The target is a PadR N-terminal domain-containing transcription regulator from the Asgard group.

Target sequence: MERSPSFEDSWKIEIRRGILQYAVLAIVNRHEKGIHGYGIARELEERTDGLLQVKEGTLYPILHRLRKERLLNVYSEKSESGPSRKVYVLTGEGDRVFRQLTILVGDIFEKLEELKK

Starting binder sequence: SEEREEKEKKIQEVLDFFFIVADAVNARLYEEGVKNPALPKKLVEKYVKNFGEEIDEEKGEIALEFLKESGGKKFKDAEDLLKKFEEFLKKKFN

Co-folded model of the target and the binder:
Amino acid sequence: MERSPSFEDSWKIEIRRGILQYAVLAIVNRHEKGIHGYGIARELEERTDGLLQVKEGTLYPILHRLRKERLLNVYSEKSESGPSRKVYVLTGEGDRVFRQLTILVGDIFEKLEELKK
Amino acid sequence: SEEREEKEKKIQEVLDFFFIVADAVNARLYEEGVKNPALPKKLVEKYVKNFGEEIDEEKGEIALEFLKESGGKKFKDAEDLLKKFEEFLKKKFN
Repeated sequence: MERSPSFEDSWKIEIRRGILQYAVLAIVNRHEKGIHGYGIARELEERTDGLLQVKEGTLYPILHRLRKERLLNVYSEKSESGPSRKVYVLTGEGDRVFRQLTILVGDIFEKLEELKK
Repeated sequence: SEEREEKEKKIQEVLDFFFIVADAVNARLYEEGVKNPALPKKLVEKYVKNFGEEIDEEKGEIALEFLKESGGKKFKDAEDLLKKFEEFLKKKFN
């Protein structure tokens, strides 16, 4: 009989989307002039040592949702010699939400540390 | 009218789905060093299938119907793709 996925693996899946939404906002926030979707995926992998690595099939649906929520704007970046790319930037609401989520995440982890005492 | 506004909203929602498909395909081609703005239909189809599963199965099916009915093996660029898809939607929902 094959072993079921570990509790840890299941838990990681359950919390992943919210974490990735926040992480995407954090990365876009670092780029005043905006960032391409592929660049976001690269930074997620590099800056988290692969912990939050994401494929295009997961990332672009997240970008779609964040645009629909009006947290991101998108601009076209022309290329002289190839396909144009979209550049994603935070909206004012995106900046506000990101700052609120940053406070919330910090508070959560601080209180979780208190529970371990 | 209320009916016309509802139809236009549906068309826009499906266009928004296809917009993210077009962006993902352009980004992939750019990262691969492609020097041509054209979008291969088979690559578009691959992304439509994936994003249909991730975002909205119905919108994915509509986009696949468009690709099946469209001629040729590629689109001139992302703007051409989106314009042709919009024309398809207006006929489908008229």

None of these binders has been made or tested; all structures and binding effects are predictions.

Looking at Ala27Asp, the predicted binding verdict is strongly favorable. Ala27, on the binder's first helix, only grazes target Tyr60 and Arg85. Aspartate rests against target Tyr38 and Tyr60 and hydrogen-bonds to the latter, which probably explains the gain. Elsewhere, binder Asp16 gains a salt bridge to target Lys68, while binder Phe19 loses packing. This design becomes the current lead.

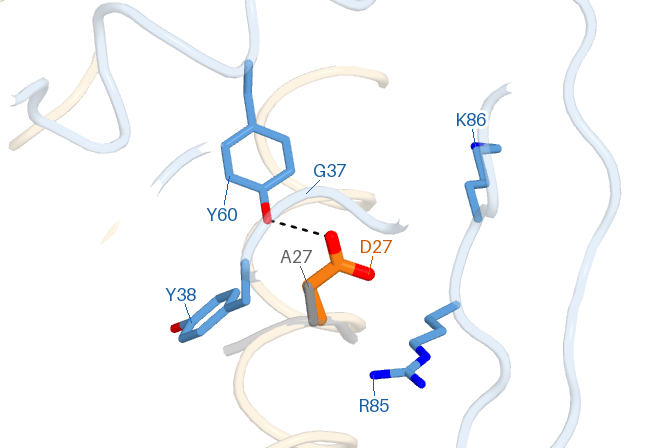
Ala27Asp, with the old side chain gray, the new one orange, and target residues including Tyr38 and Tyr60 blue. Throughout, dashed lines are the polar contacts of just the one model drawn; the discussion ignores those that don't recur across predictions.

Summary for Asn50Ser: a neutral change in predicted binding. Neither side chain at this second-helix position keeps a steady contact with the target. Asn50 stays.

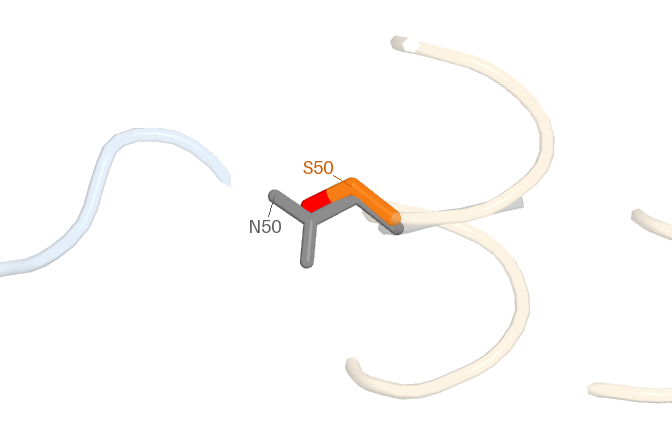
Asn50Ser, with no target residue close enough to draw.

Applied to the current lead, Glu31Pro is predicted to strongly disfavor binding. Glu31, on the first helix, lies against target Tyr38 and forms a salt bridge with target Arg85. The variant cannot be placed reliably on the target. Proline removes the charge and likely distorts the helix, so Glu31 stays.

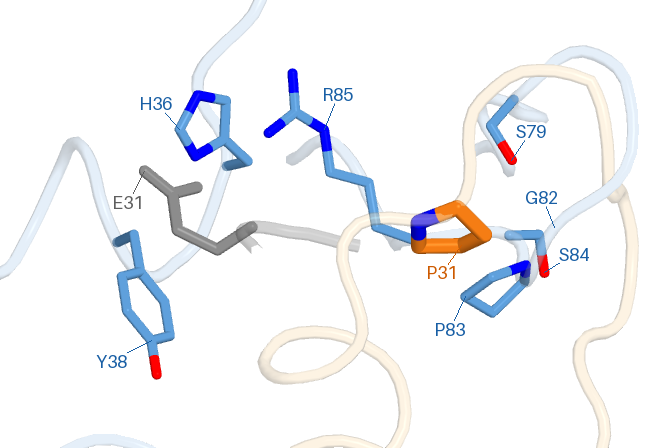
Glu31Pro laid onto the earlier design's pose, near target Tyr38 and Arg85.

Our model suggests that Ile55His has little effect on recognition of the target. Both side chains reach from the second helix to target Pro61. Added contacts nearby, including binder Phe51 against target Tyr60, bring no clear benefit, and the mutation is not kept.

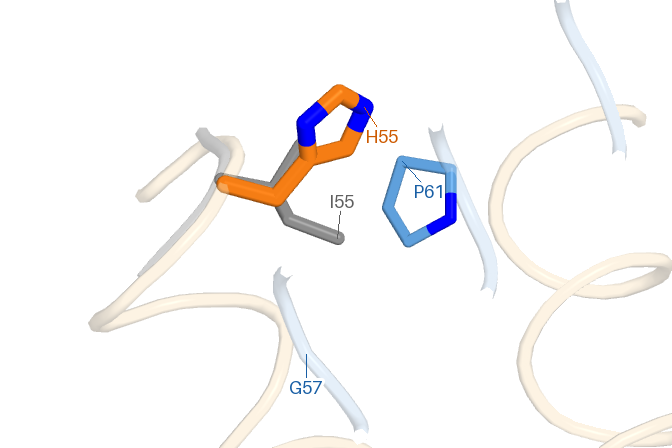
Ile55His beside target Gly57 and Pro61.

For Val34Phe, the computed verdict is neutral. This loop residue only brushes target Gly82 and Pro83, even with the larger aromatic ring. The current lead is unchanged.

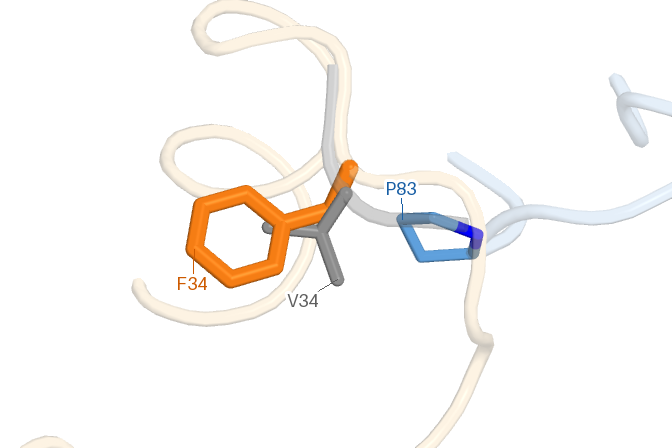
Val34Phe near target Pro83.

Summary for Ile55Val: a predicted setback. Isoleucine sits against target Pro61, whereas valine, one carbon shorter, scarcely reaches it or target Gly57. Since histidine keeps the contact and is tolerated, reach seems to matter more here than strict hydrophobicity. Ile55 stays.

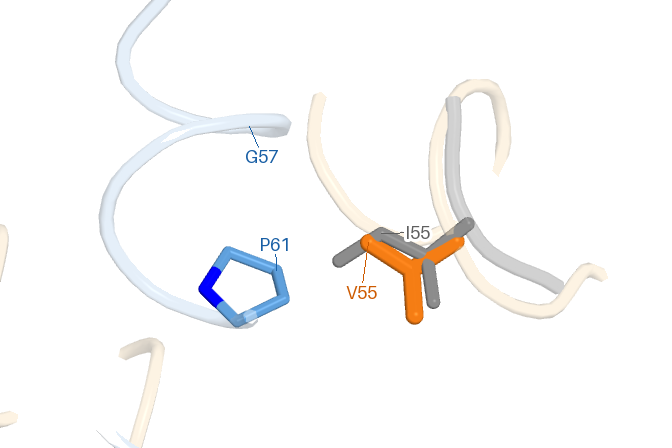
Ile55Val beside target Gly57 and Pro61.

In the current lead, Tyr30Leu sharply disfavors modelled binding. The first-helix tyrosine lies across target Pro83 and Arg85, while leucine only skims target Pro83 and Ser84. Binder Pro37 also loses its contact with target Gly82. A broad ring probably covers this surface better than a short aliphatic branch, and Tyr30 is retained.

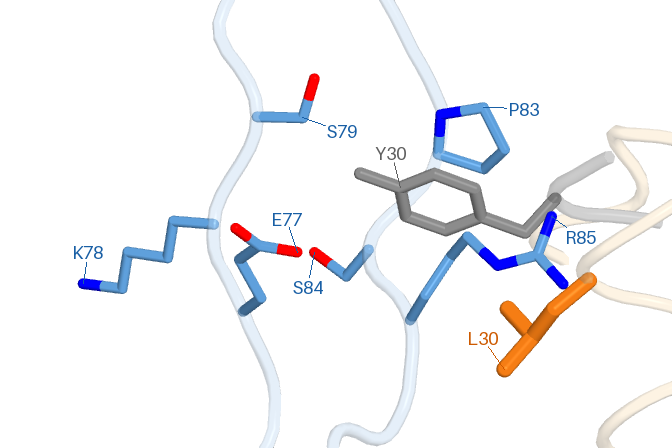
Tyr30Leu with target Pro83, Ser84 and Arg85.

Our model suggests that Glu54Arg leaves recognition about the same. Both residues hydrogen-bond from the second helix to the backbone of target Gly57, while packing shifts from target Lys55 to Gly57 and Pro61. Binder Phe19 regains packing as binder Asp16 loses its salt bridge, changes that may offset each other. The charge reversal is not kept.

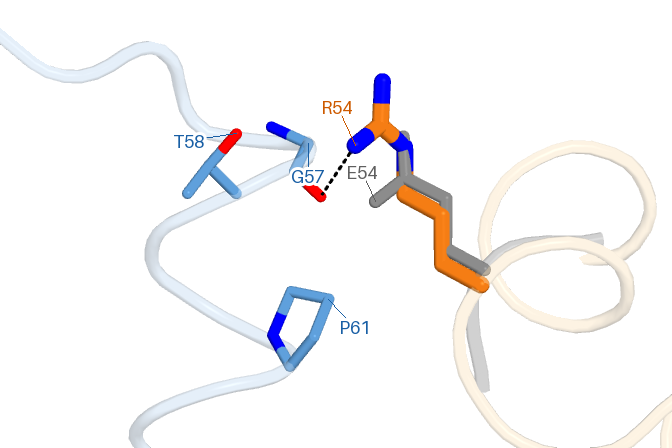
Glu54Arg near target Gly57, Thr58 and Pro61, with the old binder laid onto the new pose.

Looking at Glu54Pro, the predicted verdict is neutral. Proline gives up the hydrogen bond to target Gly57 and only grazes target Arg17. Other contacts shuffle, with binder Phe51 gaining packing and binder Ile55 losing it. Position 54 appears permissive, and the current lead stands.

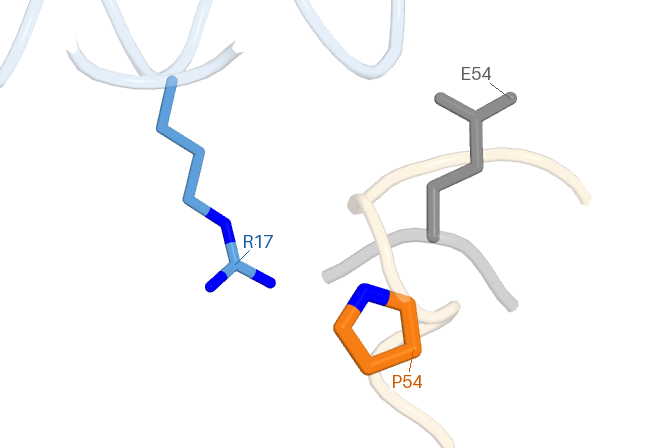
Glu54Pro near target Arg17, with the old binder laid onto the new pose.

Summary for Asn36Thr: a predicted improvement. Both loop residues make only glancing contact with target Ser81, Gly82 and Pro83, and binder Glu54 loses its hydrogen bond to target Gly57. The contacts do not explain the gain. Thr36 joins Asp27 in the current lead.

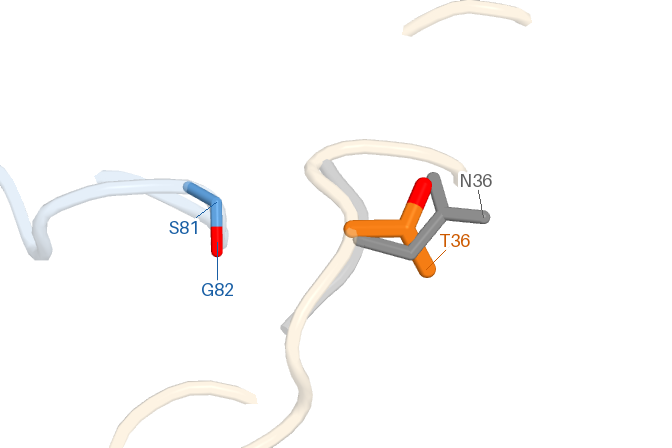
Asn36Thr beside target Ser81 and Gly82.

Applied to the current lead, Phe51His is expected to disfavor binding. The second-helix phenylalanine covers target Glu56 and Gly57, but histidine keeps only Gly57, and binder Tyr47 loses its hydrogen bond to target Glu56. The smaller, more polar ring may seat this helix less well. Binder Asn26 gains contacts as binder Tyr30 loses some. Phe51 stays.

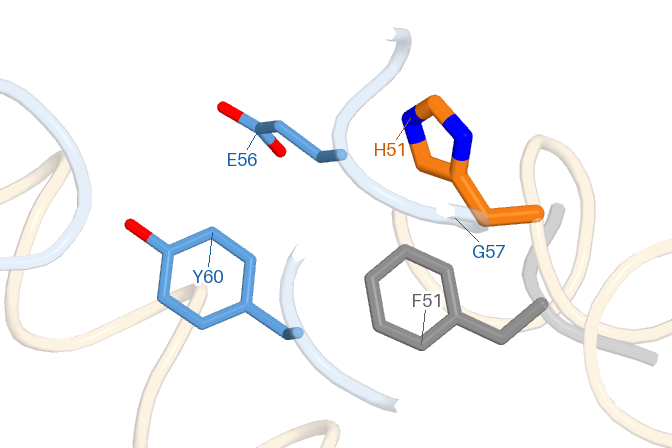
Phe51His with target Glu56, Gly57 and Tyr60.

Our model suggests that Pro37Met hinders recognition of the target. The loop proline fits against target Gly82, whereas methionine merely brushes that residue and its neighbors. Proline's rigidity may hold the two loops together. Although binder Glu31 gains a salt bridge to target Arg85, the mutation is dropped.

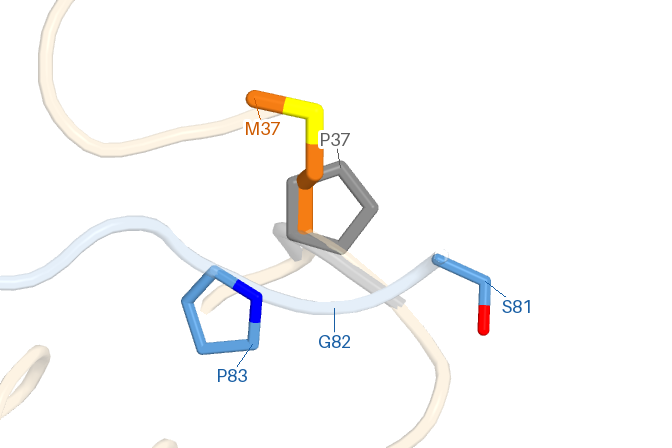
Pro37Met beside target Ser81, Gly82 and Pro83.

For Lys35Tyr, the computed binding verdict is unfavorable. The backbone of this loop lysine hydrogen-bonds to target Ser81. Tyrosine trades that bond for packing against target Gly82 and Pro83, perhaps because its ring shifts the binder's loop. Lys35 stays.

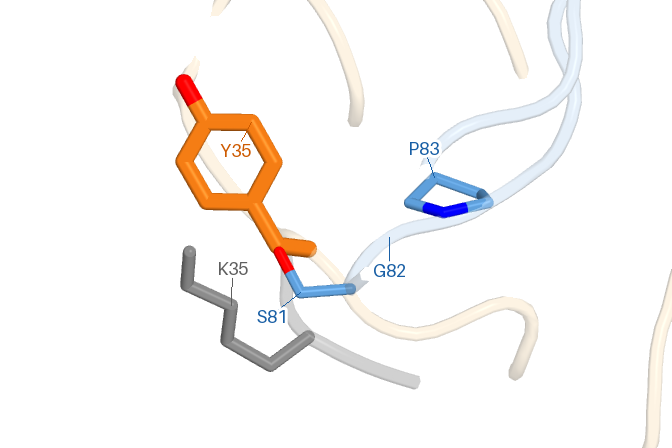
Lys35Tyr beside target Ser81, Gly82 and Pro83.

Summary for Arg28Lys: a neutral change in the prediction. Both first-helix side chains are positive and make only marginal contact with target Tyr38. The current lead keeps Arg28.

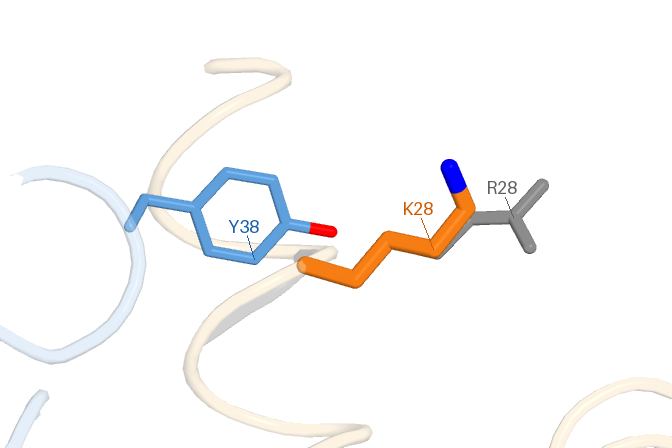
Arg28Lys near target Tyr38.

Applied to the current lead, Phe19Glu favors predicted binding. Phenylalanine, on the first helix, leans on target His64. Glutamate instead forms salt bridges with target Arg67 and Lys86, so an acid seems a better match for this positive patch. Binder Glu31 also pairs with target Arg42, and binder Asn26 hydrogen-bonds to the backbone of target Ser84. The mutation is carried forward.

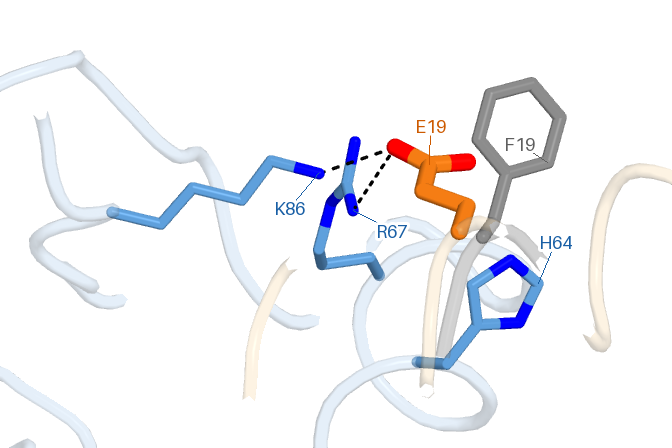
Phe19Glu with target His64, Arg67 and Lys86.

Our model suggests that Asp27Val severely hinders recognition. Valine still meets target Tyr38 but loses both the packing and the hydrogen bond with target Tyr60, and binder Glu31 parts from target Arg42. Like alanine, valine has no polar group to offer the tyrosine hydroxyl, a likely reason for the loss. Asp27 stays.

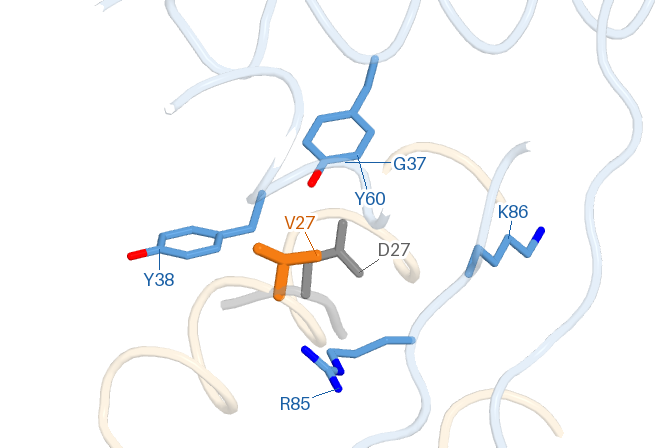
Asp27Val with target Tyr38 and Tyr60.

Looking at Tyr30Asp, the predicted verdict is unfavorable. Tyrosine spans target Ser79, Pro83 and Arg85, while aspartate keeps only Arg85, adding a salt bridge to it. As with leucine, binder Pro37 comes away from target Gly82. A charge pair apparently cannot replace the ring's coverage, and Tyr30 stays.

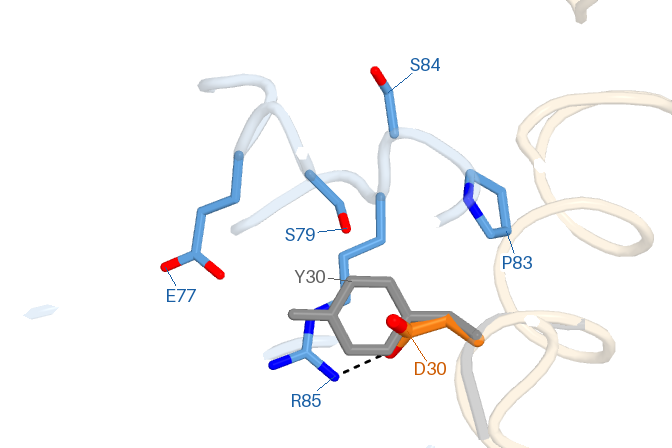
Tyr30Asp with target Ser79, Pro83 and Arg85.

Summary for Asp27Leu: a large predicted setback. Aspartate fits against target Tyr38 and Tyr60, but the leucine design has no dependable bound arrangement from which to read contacts. Leucine cannot supply the side-chain hydrogen bond and may also crowd the site. It is not kept.

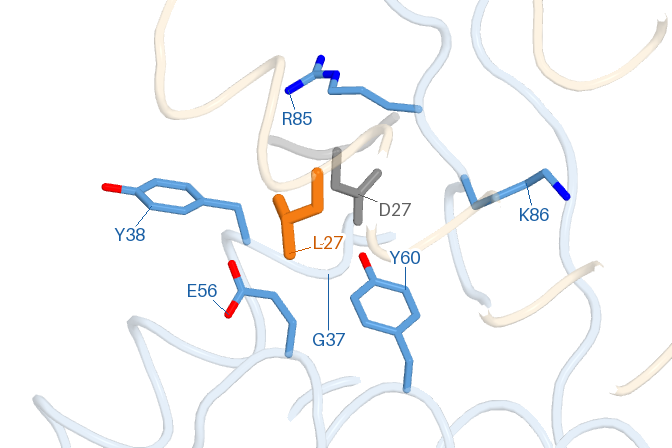
Asp27Leu with target Tyr38, Glu56 and Tyr60.

The best design overall is Phe19Glu + Ala27Asp + Asn36Thr, which has a confidently modelled interface and is predicted to bind far better than the start.

Final sequence: SEEREEKEKKIQEVLDFFEIVADAVNDRLYEEGVKTPALPKKLVEKYVKNFGEEIDEEKGEIALEFLKESGGKKFKDAEDLLKKFEEFLKKKFN

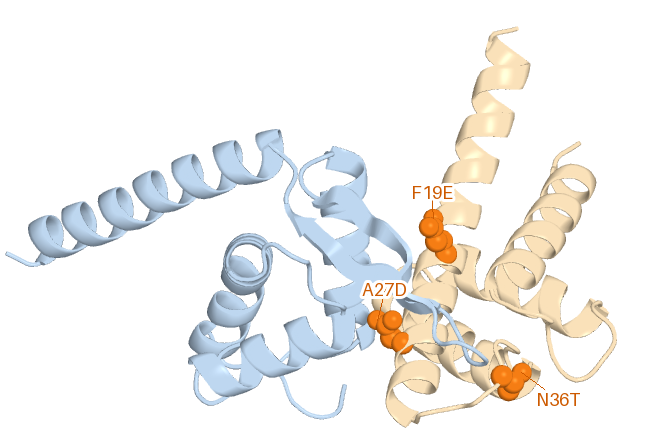
The final complex, with the target pale blue, the binder pale orange, and the side chains that differ from the start as orange spheres.

The predictions favor a binder whose first helix presents well-placed acids and an aromatic ring. The clearest preference is for Asp27, hydrogen-bonded to target Tyr60; alanine, valine and leucine all fare much worse. Binder Glu19 pairs with target Arg67 and Lys86, binder Glu31 pairs with target Arg42, and binder Tyr30 covers target Pro83 and Arg85. Binder Asp16 and Asp23 add salt bridges, though neither is varied here.

In the binder's loop, the predictions favor Lys35, Thr36 and Pro37, with the backbone of Thr36 hydrogen-bonded to that of target Ser81 in the final model. On the second helix, they favor Phe51 over target Glu56 and Gly57, and a side chain at 55 long enough to reach target Pro61. Binder positions 28, 34, 50 and 54 tolerate the substitutions tried. The changes to avoid in the binder are nonpolar residues at 27, loss of the ring at 30, proline at 31, tyrosine at 35, methionine at 37, histidine at 51 and valine at 55.